Fitting a nanobody to a copper-binding protein

How do you grip a surface that is part grease and part charge? The target here, a copper-binding protein from Alphaproteobacteria, offers a site where phenylalanine, valine and methionine lie among arginines and glutamates. A binder has to cover the nonpolar side chains while leaving the charged ones access to water or a polar partner.

The target sequence is: MNTFQKIVSGLALTAASGFMVAQPAFAHHSFAMFDQTQVSQKRQATVAEFRFTNPHSFVVVNVSEGGRSTRYVLECSSVNMMTHAGWRHNTLKAGDKVDIEFYPLRNGRPGGMLKTIKIPDGRTLSGW

The starting nanobody is: EVQLVESGGGLVQAGGSLRLSCVASGIDSDDFKMAWYRQPPGNERDWVATIYRDETEYADSVKGRFTVSRDNAKNTLYLQMNSLEPEDTATYYCWDIFDFIWGQGTLVTVSS

Modelled complex:
Amino acid sequence: MNTFQKIVSGLALTAASGFMVAQPAFAHHSFAMFDQTQVSQKRQATVAEFRFTNPHSFVVVNVSEGGRSTRYVLECSSVNMMTHAGWRHNTLKAGDKVDIEFYPLRNGRPGGMLKTIKIPDGRTLSGW
Amino acid sequence: EVQLVESGGGLVQAGGSLRLSCVASGIDSDDFKMAWYRQPPGNERDWVATIYRDETEYADSVKGRFTVSRDNAKNTLYLQMNSLEPEDTATYYCWDIFDFIWGQGTLVTVSS
């Protein structure tokens, strides 16, 4: 798509931020609600839904703690970025047990920006 | 429990304008991320716009013609649609992203 243009723009800017400068400039505007200084972890979360879609995909999980189930919505990158990271439309299904790391919402509500997920086949995938 | 109700759809001639509303109820916080999607007849849902606080993002096909905004006092999301084209004909849905809740949609028909 715009790889050559991004590479040229990235080279002008990447001295400051690397490859993600061109993409983070656009993605950075969408990240304001996440606290990227914190990483939350949940083990053995149960997938409720996996939406493989643009401009962002989503993994919805239920986390059982103390007999209570809490729903976490985790925002992921685009279909193209996720495909390059090893995701497919059927990578997850409802009922799958996963371990997640995510950047939490600044407002403290359940949810965030998916960092990594360990899926049932043993792979660890990046949400971005 | 969050519920979303879209309104403001209707029949409009090409070049016209409409403003859609999405009223959210059951929300405990004004700090929510919302989006507009649309589903043209016989097609998949397409992203239109996203808003969080004062940050907005638009699909290329609507940039410059559509404006998303919000009124936190009314828990209402707006989509101002100007310079409408027949290709904008679709059912428009609002989406509360981190509650993972969709509205039922409002139909916009743009005739030439």
């Amino acid at each position: 798509m715009n790889t050559f243009q991004k590479i040229v723009s990235g080279l002008a800017l990447t001295a400051a931020s690397g490859f993600m400068v061109a993409q983070p400039a656009f993605a950075h505007h969408s990240f304001a609600m996440f606290d990227q200084t914190q990483v939350s972890q949940k083990r053995q979360a149960t997938v409720a839904e996996f939406r493989f879609t643009n401009p962002h995909s989503f993994v919805v999980v239920n986390v059982s703690e103390g007999g209570r189930s809490t729903r976490y919505v985790l925002e992921c990158s685009s279909v193209n970025m996720m495909t390059h990271a090893g995701w497919r439309h059927n990578t997850l299904k409802a009922g799958d047990k996963v371990d997640i790391e995510f950047y939490p919402l600044r407002n403290g509500r359940p949810g965030g920006m998916l960092k990594t997920i360990k899926i049932p086949d043993g792979r660890t995938l990046s949400g971005w | 429990e969050v519920q979303l109700v879209e309104s403001g759809g209707g029949l409009v001639q090409a070049g016209g304008s409409l403003r859609l509303s999405c009223v959210a109820s059951g929300i405990d916080s004004d700090d929510f991320k919302m989006a507009w999607y649309r589903q043209p007849p016989g097609n998949e849902r397409d992203w239109v716009a996203t808003i969080y606080r004062d940050e907005t993002e638009y699909a290329d096909s609507v940039k410059g013609r559509f404006t998303v905004s919000r009124d936190n006092a009314k828990n209402t999301l707006y989509l101002q649609m100007n310079s409408l084209e027949p290709e904008d004909t679709a059912t428009y849905y609002c989406w509360d992203i981190f509650d993972f809740i969709w509205g039922q949609g409002t139909l916009v028909t743009v005739s030439s």

Residues are numbered sequentially along each chain, without an antibody numbering scheme. Every structure and outcome here is a computer prediction, untested by experiment. At each step, a script mutates the best design so far, the incumbent, and the variant is compared with it.

The first step is F32L/D99S. The binder's F32, in CDR1, has no consistent contact, while D99, in CDR3, forms a salt bridge with the target's R109. Predicted binding is stronger, and this pair becomes the incumbent. Both new residues only graze R109. The contacts don't explain the gain, and neither mutation can be credited alone.

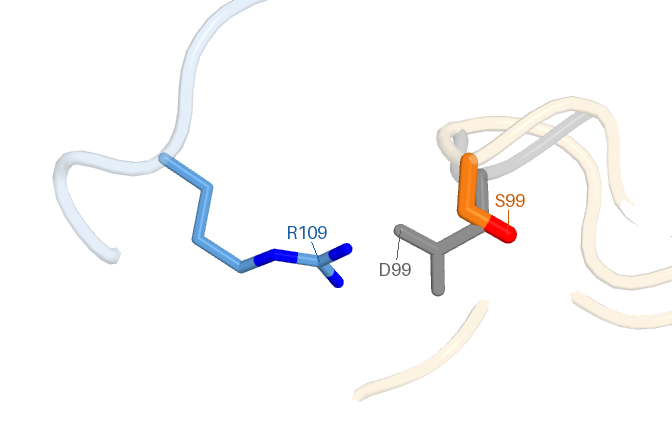
D99S beside the target's R109, with the old side chain in gray, the new one in orange and the target in blue. Only one of the repeated predictions is pictured each time, with dashes for its possible hydrogen bonds; some don't hold up in repeat predictions, and the text doesn't count them.

Next comes K33R/S99D. In CDR1, K33 rests against the target's M33 and pairs with its E75, while S99 brushes R109. The variant's predicted binding is much weaker. Yet R33 keeps both contacts and adds a hydrogen bond to the target's S30 backbone, and D99 regains its salt bridge. Extra polar contacts may not repay the cost of shedding water.

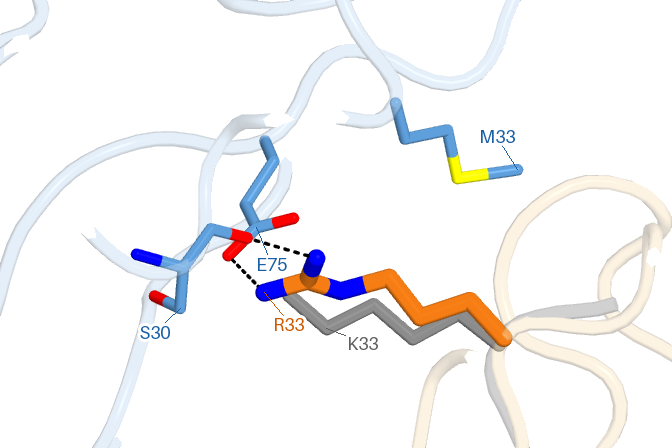
K33R with the target's S30, M33 and E75.

L32F/I97G restores the phenylalanine at a position that grazes the target's R109, and removes a CDR3 side chain lying against the target's F58. Predicted binding comes out far weaker. G97 only skims V73, and the binder's F98 loses the target's F34, V73 and E75 while gaining R109. Glycine may loosen the loop, though the paired mutation leaves that uncertain.

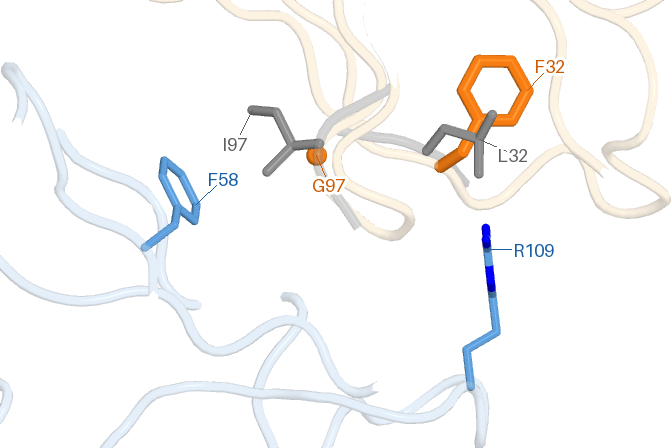
I97G and L32F with the target's F58 and R109.

S99Y puts an aromatic ring in place of the serine at the edge of the target's R109. This gives weaker predicted binding. The tyrosine does lie against R109, and the binder's D28 gains a salt bridge to it, so the contacts offer no clear reason for the decline.

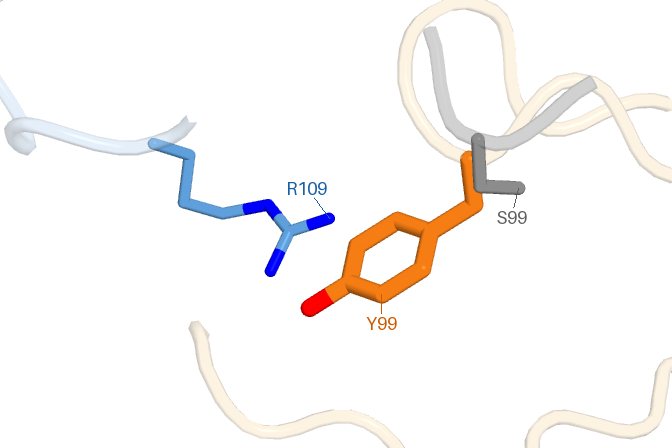
S99Y next to the target's R109.

In CDR2, Y52M replaces a ring that covers the target's A32 and M33. Binding is predicted to be much weaker. Methionine still reaches M33 but leaves A32, suggesting that a flexible chain covers this patch less well than a broad, rigid ring.

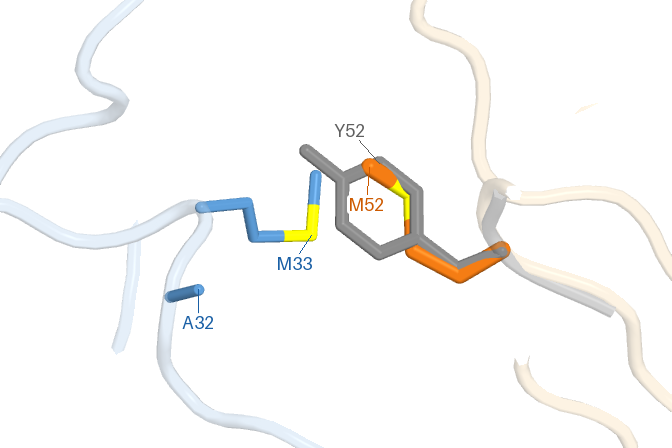
Y52M with the target's A32 and M33.

F100V changes a CDR3 residue that nestles among the target's E49, R51, F58, V60 and V73. The result is far weaker predicted binding. Valine trades that whole set for R71, and a new salt bridge from the binder's D96 to R109 does not compensate. Valine is probably too short to span these strands.

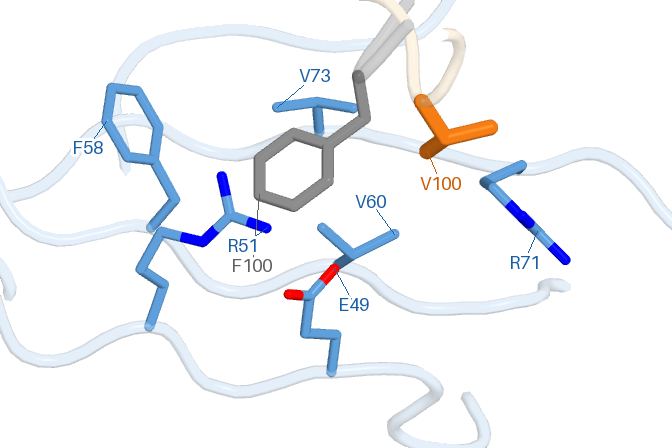
F100V with the target's E49, R51, F58, V60, R71 and V73.

The next step is L32V/F98I. L32 lightly touches the target's R109, whereas F98, in CDR3, sits among the target's M33, F34, V73, E75, L105 and G112. Predicted binding is much weaker for the pair. V32 grazes M33 and R109, the binder's S99 gains a hydrogen bond to R109, and I98 keeps only M33, F34 and L105. An underfilled pocket is plausible, but V32 may contribute.

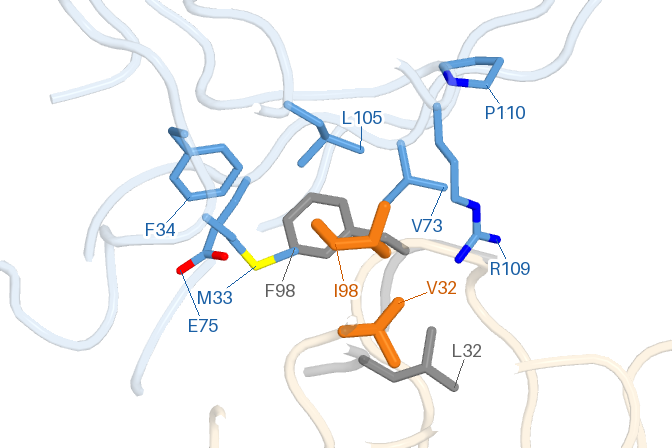
F98I and L32V among target residues including M33, F34, L105 and R109.

F98L/S99N alters the same pocket-filling ring along with the serine bordering the target's R109. Here predicted binding is far weaker. Leucine holds on to just the target's M33 and L105, and asparagine brushes R71. Leucine is nonpolar but lacks the ring's flat face, which may matter, although its effect cannot be separated from that of N99.

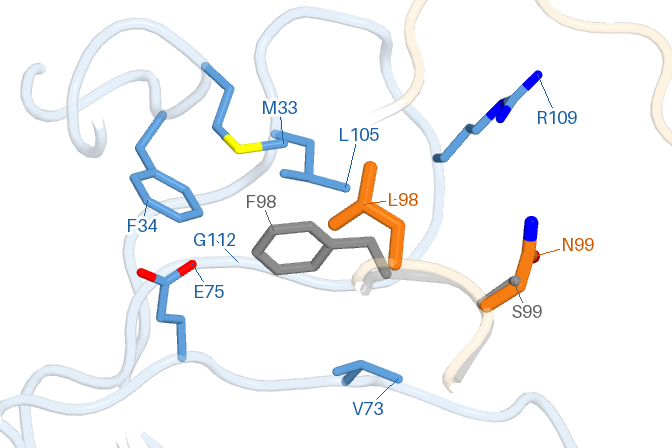
F98L and S99N with target residues including M33, V73, L105 and R109.

D31I/E55Q changes two acidic residues. D31, in CDR1, hydrogen bonds to the target's N107, while E55, in CDR2, leans on the target's H29 and hydrogen bonds to it and to the S30 backbone. Much weaker binding is predicted. I31 merely grazes M33 and N107, and Q55 stays against H29 without either bond. The lost hydrogen bonds are a likely cause, at one position or both.

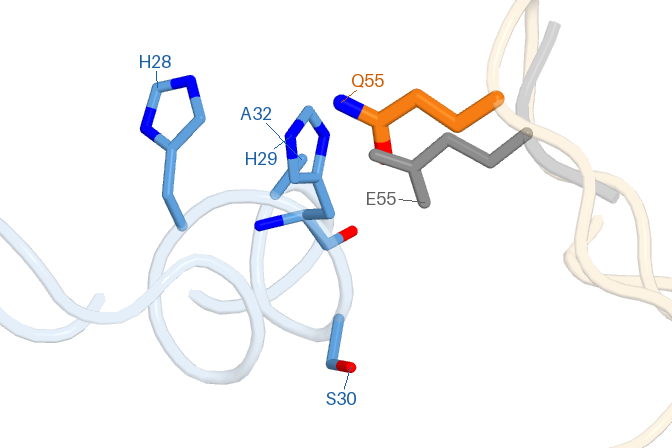
E55Q with the target's H28, H29, S30 and A32.

F98G removes the side chain that lies between the target's M33, F34, V73 and L105. With this single change, predicted binding is far weaker. Glycine makes only glancing contact with V73, R109 and P110, and the binder's D96 picks up a salt bridge to R109. The likely costs are an empty pocket and a floppier loop.

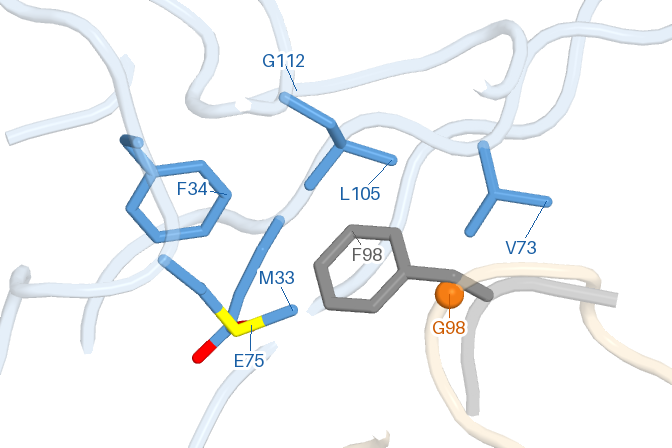
F98G with the target's M33, F34, V73, E75, L105 and G112.

Back in CDR1, I27G removes a side chain that only just reaches the target's R109. Predicted binding is stronger, and the variant takes over as incumbent, carrying F32L/D99S with it. G27 has no consistent contact itself, but the binder's D28 now lies against R109, and the backbones of D28 and D30 both hydrogen bond to it. Glycine probably lets the loop settle around the arginine.

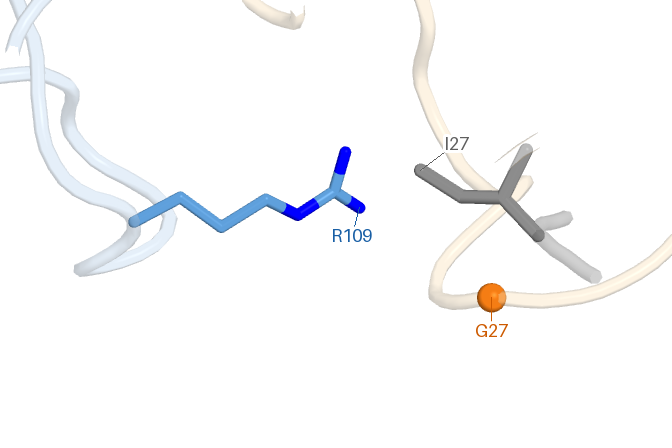
I27G near the target's R109.

D28T/F98M follows. The binder's D28 holds the target's R109 through packing, a backbone hydrogen bond and a salt bridge, and F98 occupies its pocket beside the target's M33. The pair leaves predicted binding much weaker. T28 loses contact, the binder's D30 loses its backbone bond, and M98 keeps M33, V73, L105 and G112 but misses F34 and E75. Either region could be responsible.

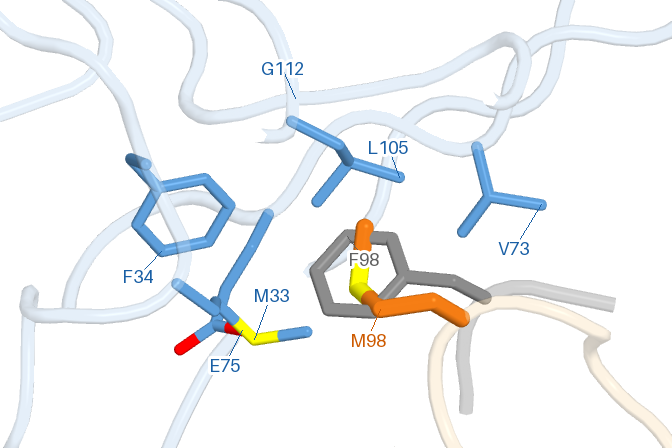
F98M with the target's M33, F34, V73, E75, L105 and G112.

D30E/F98K lengthens the CDR1 residue whose backbone bonds to the target's R109, and replaces the ring beside the target's M33 and L105 with lysine. Predicted binding is far weaker. The model cannot place this variant reliably, so there are no new contacts to read. Burying a charge in a largely nonpolar pocket would be costly, but that is conjecture, and E30 may play a part.

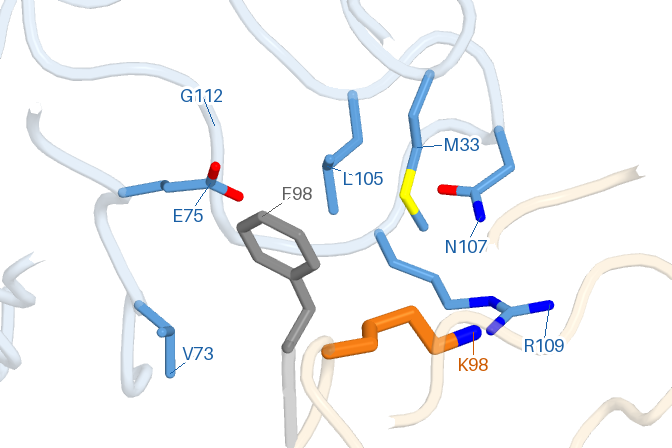
F98K, with the variant laid onto the earlier design's pose, near target residues including M33, E75, L105 and R109.

S99K replaces a serine that, in this incumbent, skims the target's R71 and V73. The prediction is for much weaker binding. Lysine puts its positive charge close to the target's R109, and the binder's D28 loses its backbone bond to that arginine. Repulsion seems the likely explanation.

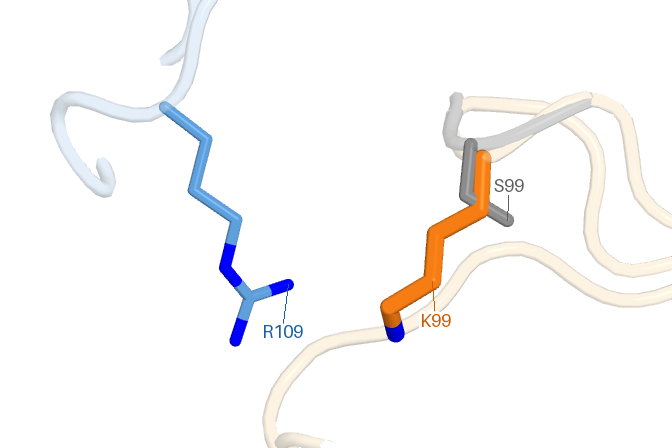
S99K beside the target's R109.

D28Y exchanges the aspartate paired with the target's R109 for a neutral ring. Predicted binding is weaker. Y28 finds no lasting contact and the binder's D30 loses its backbone bond, although its D31 gains a hydrogen bond to the target's N107. As with the earlier threonine, CDR1 appears to let go of the arginine without this acid.

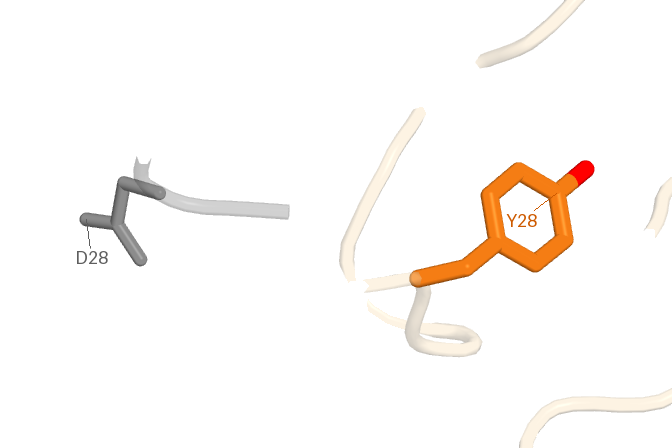
D28Y, with the old binder laid onto the new pose and no target residue close enough to draw.

F100W enlarges the ring that lies across the target's E49, R51, F58, V60 and V73. Binding is far weaker in the prediction. Tryptophan keeps all those neighbors and adds a hydrogen bond to E49, but the binder's D28 and D30 lose their backbone bonds to R109, and D28 no longer packs against it. The larger ring may shift the binder enough to disturb CDR1.

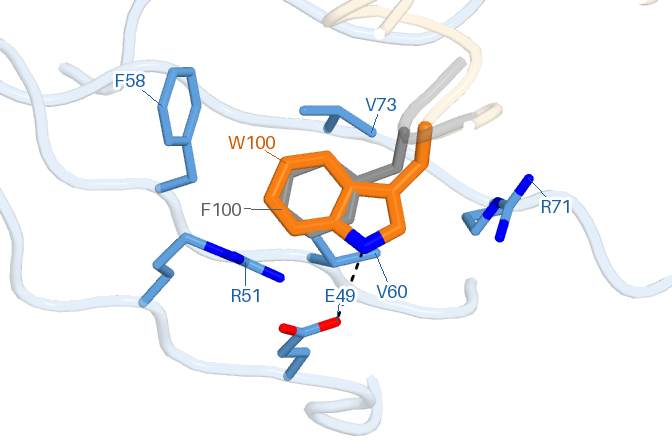
F100W with the target's E49, R51, F58, V60, R71 and V73.

L32Y puts a tyrosine where leucine grazes the target's R109. This variant has weaker predicted binding. Y32 makes no consistent contact, and the packing and backbone bonds that the binder's D28 and D30 made with R109 disappear. The bulkier side chain may change the shape of the loop.

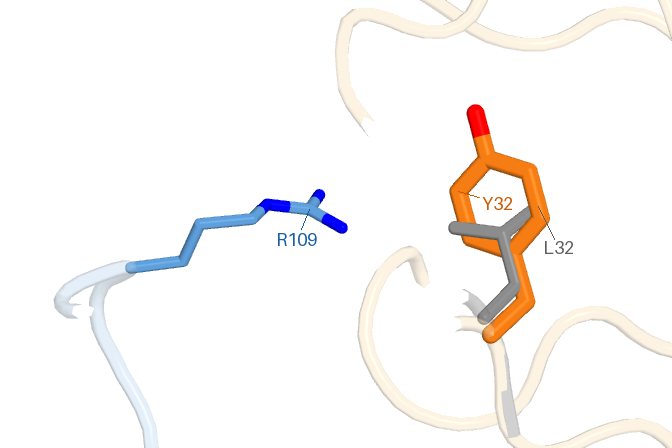
L32Y near the target's R109.

The best design overall is I27G/F32L/D99S, with a confidently modelled interface and much stronger predicted binding than the starting nanobody.

Its sequence is: EVQLVESGGGLVQAGGSLRLSCVASGGDSDDLKMAWYRQPPGNERDWVATIYRDETEYADSVKGRFTVSRDNAKNTLYLQMNSLEPEDTATYYCWDIFSFIWGQGTLVTVSS

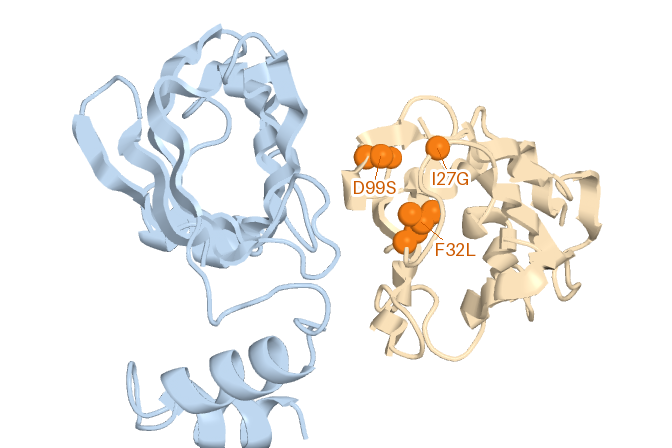
The final complex, with the target in pale blue, the binder in pale orange and the side chains that differ from the start as orange spheres.

What does this target want? The predictions favor phenylalanine at binder position 98, in the pocket lined by the target's M33, F34, V73 and L105, and another at 100, over the target's F58 and V60. Every replacement tried at 98 gives weaker predicted binding, though only glycine is tested alone, and position 100 tolerates neither valine nor tryptophan. The binder's Y52 supplies a further ring against the target's A32 and M33.

Around this core, the favored design keeps W47 on the target's P55, W95 and I97 on its F58, K33 paired with its E75, and E55 bonded to its S30. These have less direct support, being either untested or changed only in pairs.

The target's R109 seems best held by CDR1, with glycine at 27, aspartate at 28 and the backbone at 30, alongside leucine at 32 and a small, neutral serine at 99. The predictions argue against a positive charge at 99, tyrosine at 28, 32 or 99, and adding a polar contact at the expense of the surrounding fit.